# Side-chain swaps in a minibinder against a MerR regulator

The target is a DNA-binding transcriptional MerR regulator from Pseudomonadota.

Target sequence: MNYHTSVFTIGNLAKSSGVTTPTIRFYEEIGLIPKARRSQSGQRYYEDEDVSRVTFIKQCRDFGFSIDQIRVLLELSVSSERNCIETRDIAQGHLDEVRQKMEELRKLEARLETFVKRCDEACAGGPGDECIIFKDLAGQPTRSCCG

Starting binder sequence: GPGSPPSEEERELAEQILALVTPQLEERGKDVRLARVFVLALQATADQGDDVSAETAIDWVAFLLDGNITPEEIRQLRPLLEAFRAAARRRLAQ

Every structure and binding effect described here is predicted by computation, not measured.

## 1. L40A

Binder L40, in helix 2, has no lasting contact with the target, so what does L40A do? The swap is predicted to be advantageous, and this mutant becomes the best design so far. A40 makes no lasting contact either, though binder D66 gains a hydrogen bond to the backbone of target I67. The local contacts do not explain the gain.

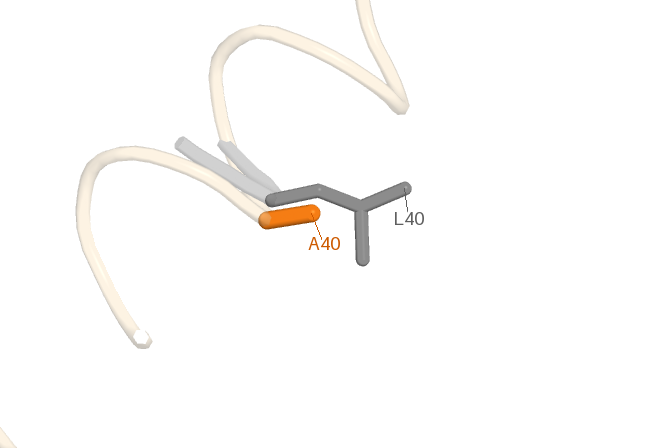
L40A, with the old side chain gray and the new one orange; target residues, otherwise blue, are too distant to be drawn. Only one of the repeated predictions is pictured each time, with dashes for its possible hydrogen bonds; a bond that most other predictions lack is treated as absent in the text.

## 2. F63V

In helix 3, binder F63 rests against target Y27, I30, L32, R61, I67 and I70. How does F63V fare? It is predicted to be damaging. Valine reaches only R61 and I67, and binder V37 loses target I30. The smaller side chain probably leaves this largely hydrophobic patch underfilled.

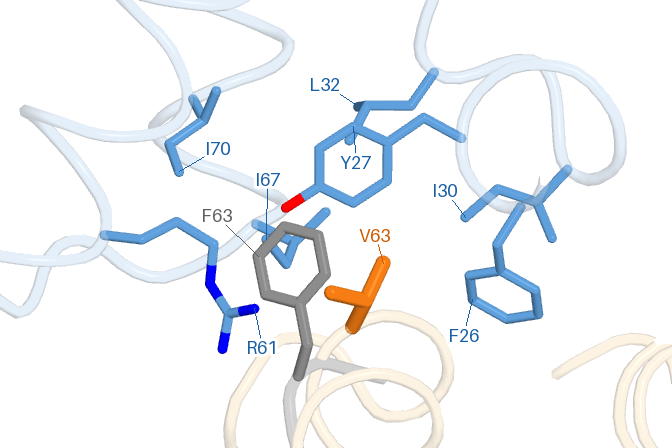
F63V among target F26, Y27, I30, L32, R61, I67 and I70.

## 3. K30M

What happens when K30M replaces a binder loop lysine that forms a salt bridge with target D68? The swap is predicted to be tolerated, but is not kept. Methionine only grazes target I67, and binder D66 loses its hydrogen bond. The salt bridge seems dispensable, perhaps because water competes for both charges.

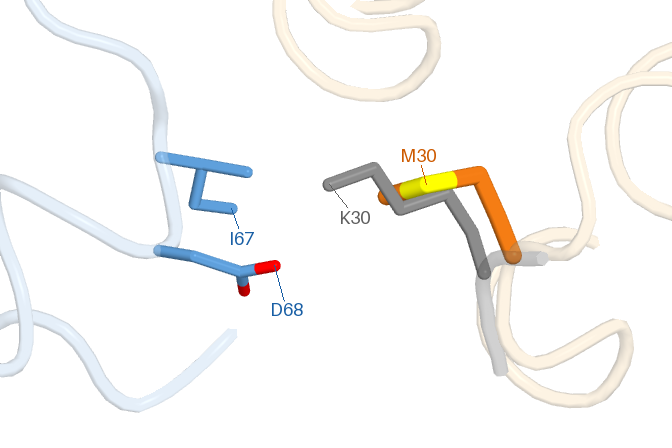
K30M beside target I67 and D68.

## 4. F63E

Suppose F63E puts a charge where the binder's ring meets target R61 and the surrounding hydrophobic patch: what follows? This mutant is predicted to be severely damaging. Glutamate touches target R61 and I67 and forms a salt bridge with R61, while binder D59 loses its own bridge to that arginine and binder D66 its hydrogen bond. Trading one ion pair for another probably cannot repay the lost packing and the cost of placing a carboxylate among nonpolar groups.

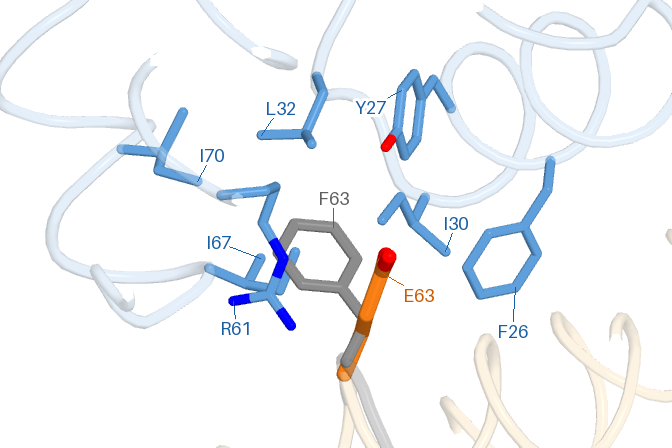
F63E among target F26, Y27, I30, L32, R61, I67 and I70.

## 5. F38Y+D50L

Binder F38, in helix 2, brushes target F26, and binder loop residue D50 forms a salt bridge with target R25. What comes of F38Y+D50L? The pair is predicted to be highly damaging. The mutant cannot be placed reliably on the target, so there are no contacts to interpret, and this result alone cannot assign blame.

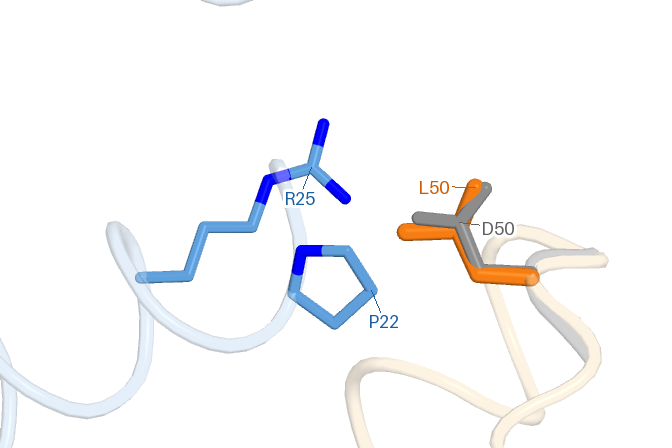
D50L, laid onto the earlier design's pose, with target P22 and R25.

## 6. D50N

What if D50N keeps the shape of that binder aspartate but removes the charge facing target R25? It is predicted to be tolerated, and the best design so far stands. Asparagine holds no persistent target contact, which suggests that this salt bridge contributes little.

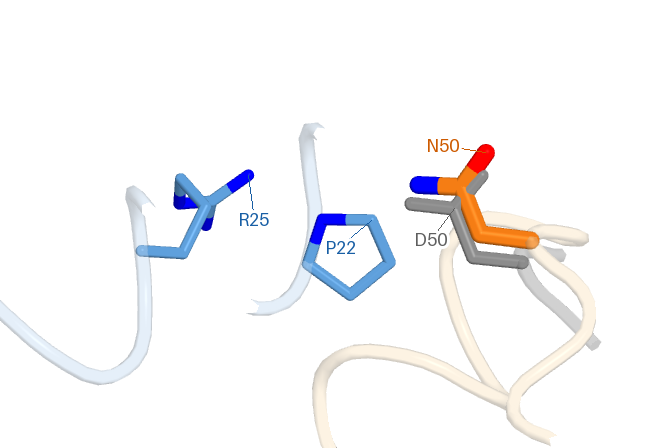
D50N near target P22 and R25.

## 7. D66Q

Binder loop residue D66 lies against target S66 and hydrogen-bonds to the backbone of I67. Where does D66Q lead? The swap is predicted to be strongly damaging. Glutamine keeps the S66 contact without the hydrogen bond, and binder Q48 loses its hydrogen bond to target R25. The longer amide may fit poorly where aspartate can cap the start of a target helix.

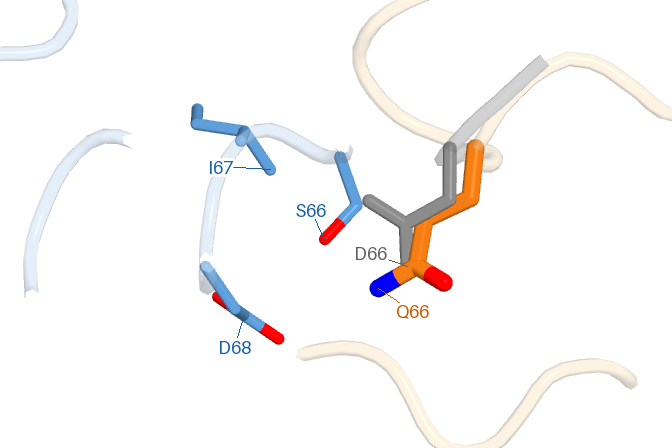
D66Q with target S66, I67 and D68.

## 8. D66H

And how does a ring, through D66H, compare with the binder aspartate at target S66 and I67? It is predicted to be damaging. Histidine lies against target F65 and S66 with no backbone bond; binder T45 gains target R25, while binder F63 loses target Y27. The new packing apparently fails to offset what is disturbed.

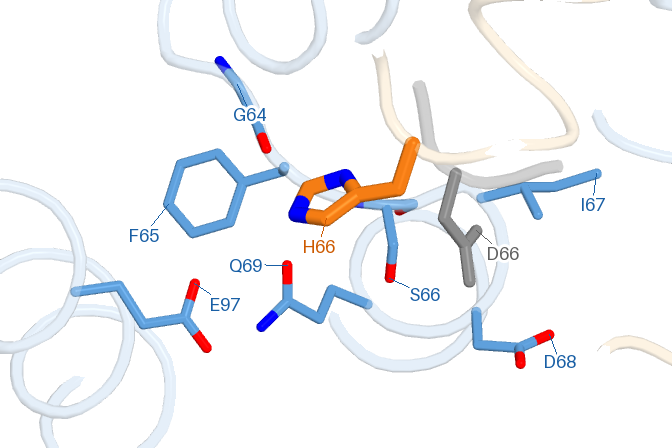
D66H with target residues including F65, S66, I67 and D68.

## 9. D50A+L64Q

Binder D50 pairs with target R25, while binder L64, in helix 3, sits against target F26 and I30. What should we expect of D50A+L64Q? Together they are predicted to be severely damaging, and no dependable binding arrangement emerges. Since D50N gives up the charge harmlessly, a polar glutamine facing hydrophobic residues is the likelier culprit, though neither swap is tested alone.

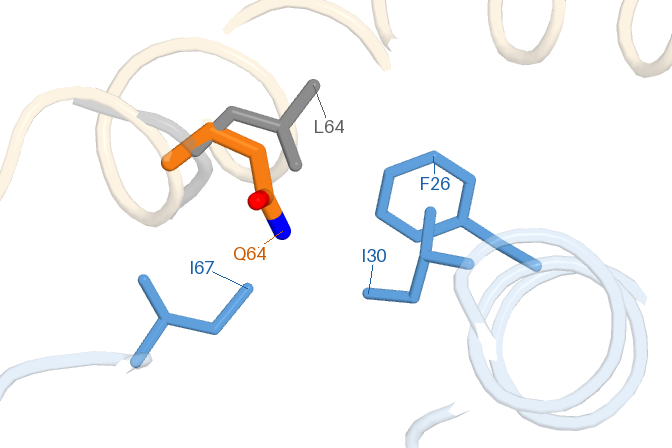
L64Q, laid onto the earlier design's pose, with target F26, I30 and I67.

## 10. V37H+D66Y

Binder V37, in helix 2, touches target E29 and I30, and binder D66 meets target S66 and I67. How does enlarging both, with V37H+D66Y, turn out? The pair is predicted to be tolerated and is not carried forward. Histidine hydrogen-bonds to the side chain and backbone of target E29, while tyrosine lies along target S66, I67 and D68, hydrogen-bonding to D68. Losses may cancel these gains: binder F63 leaves target Y27 and I30, and binder Q48 loses its hydrogen bond.

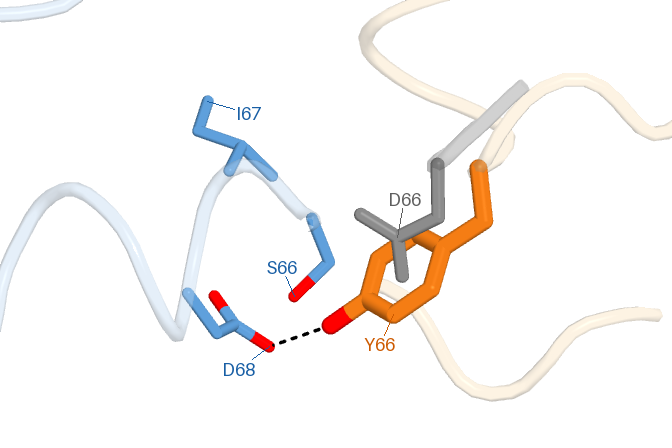
D66Y with target S66, I67 and D68.

## 11. T45S+Q48D

In helix 2, binder T45 touches target P22, and binder Q48 leans on and hydrogen-bonds to target R25. What does T45S+Q48D bring? This mutant is predicted to be advantageous and becomes the best design so far. Serine only skims P22, while aspartate forms a salt bridge with R25. Matching the arginine's charge is a plausible reason, but the two swaps are never separated.

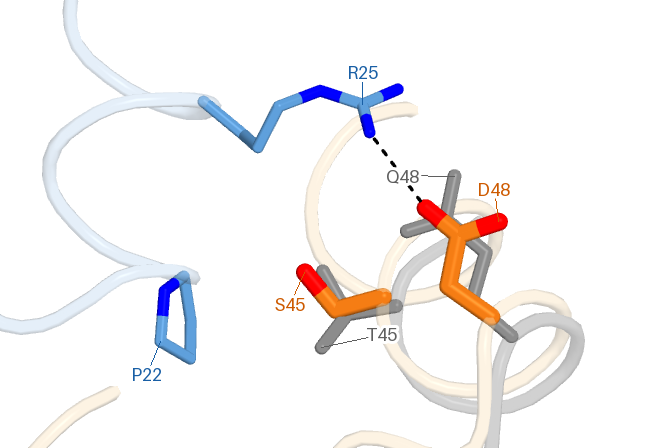
T45S+Q48D beside target P22 and R25.

## 12. L64Y

How do target F26 and I30 receive an aromatic ring when L64Y replaces the binder leucine against them? The swap is predicted to be highly damaging. Tyrosine touches target F26 and I67, leaving I30. Binder L34 also loses target I30, binder V37 loses target E29, and binder D66 loses its hydrogen bond. The bulkier, more polar side chain probably unsettles the neighbouring packing.

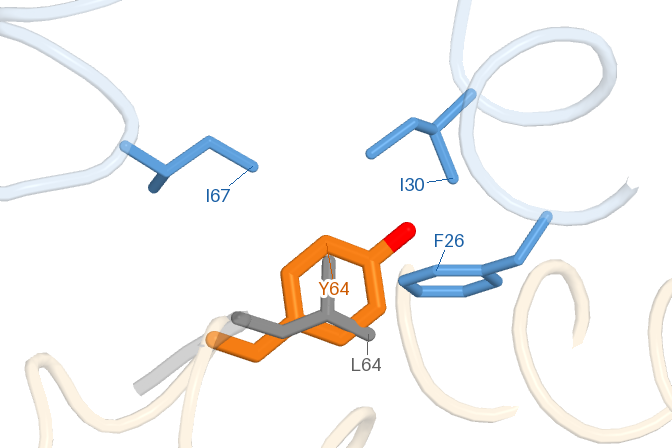
L64Y with target F26, I30 and I67.

## 13. D66S

Besides contacting target S66 and I67, binder D66 sits near the like charge of target D68. What is the effect of D66S? It is predicted to be tolerated, but is not adopted. Serine makes only glancing contact with S66 and I67. Relief from repulsion may balance the lost hydrogen bond; glutamine and histidine also remove the charge, so serine's small size may matter too.

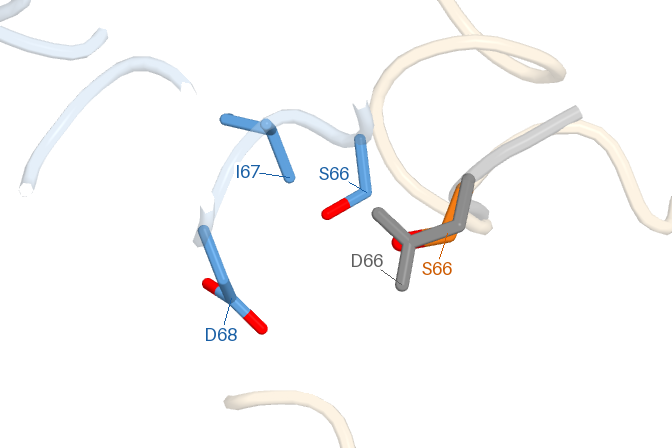
D66S with target S66, I67 and D68.

## 14. D50L

In the best design so far, binder D50 rests against target P22. What does D50L do alone? It is predicted to be tolerated and is not retained. Leucine covers target T21 and P22, while binder L34 and L64 lose target I30. This casts suspicion on F38Y, or the combination, in mutant 5, although the background has since changed.

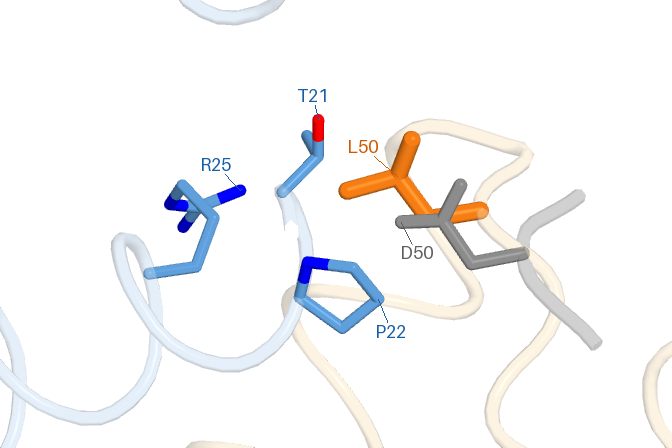
D50L near target T21, P22 and R25.

## 15. L34Q

Binder L34, in helix 2, contacts target I30, so what follows from making it polar with L34Q? The swap is predicted to be tolerated, leaving the best design so far unchanged. Glutamine brushes target I30 and R71, and binder L64 loses I30. Position 34 may be peripheral enough to accept either chemistry.

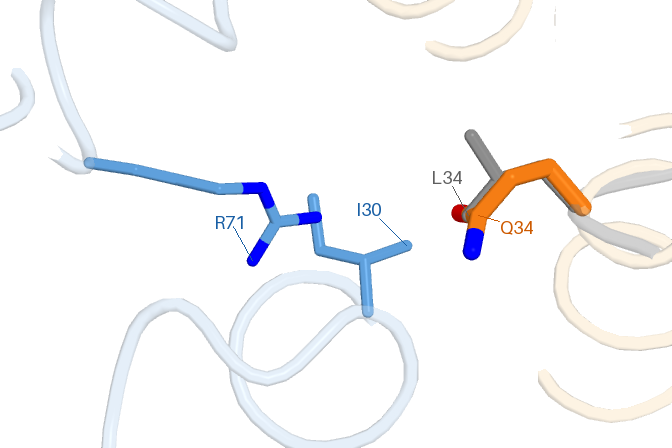
L34Q beside target I30 and R71.

## 16. V37G

What if V37G removes the binder side chain that touches target E29 and I30? This is predicted to be advantageous, and the swap is kept. Glycine scarcely reaches either residue, but binder A40 now meets E29. Binder F63 exchanges target Y27 and I30 for F26, and binder D66 loses its hydrogen bond. Glycine usually destabilizes helices, but less bulk may let this one settle more comfortably against the target.

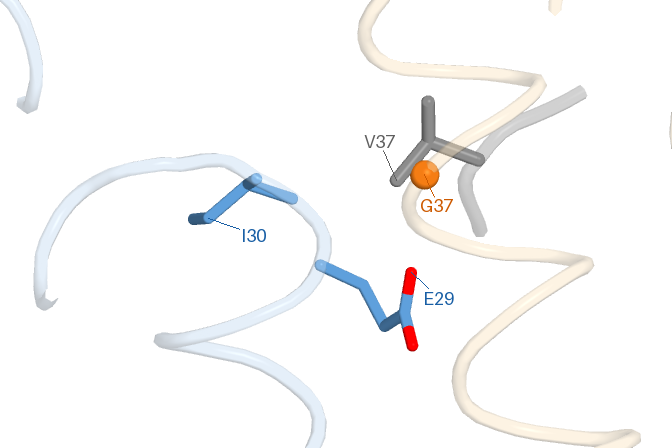
V37G beside target E29 and I30.

## What this target wants from a binder

The overall best design carries V37G+L40A+T45S+Q48D, a combination predicted to be strongly advantageous over the start.

Final sequence: GPGSPPSEEERELAEQILALVTPQLEERGKDVRLARGFVAALQASADDGDDVSAETAIDWVAFLLDGNITPEEIRQLRPLLEAFRAAARRRLAQ

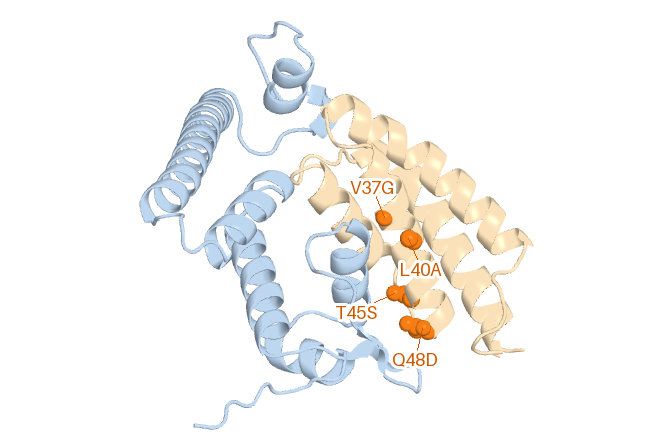
The final complex, with the target pale blue, the binder pale orange and side chains that differ from the start as orange spheres.

The predictions favor a hydrophobic centre on binder helix 3: phenylalanine at 63 against target F26, L32, R61, I67 and I70, and leucine at 64 against target F26 and I30. Binder W60, never varied, covers target P22, T23 and F26. Around this centre, acidic side chains meet arginines, with binder D48 pairing with target R25 and R44, and binder D59 with target R61. On helix 2, small residues are favored at binder 37 and 40, near target E29.

Binder positions 30, 34 and 50 accept the single swaps tried, so not every salt bridge is essential. Binder 66 suits aspartate or serine, with tyrosine tolerated alongside V37H. The predictions argue against glutamine or histidine there, a small or acidic residue at 63, tyrosine at 64, and the pairs F38Y+D50L and D50A+L64Q.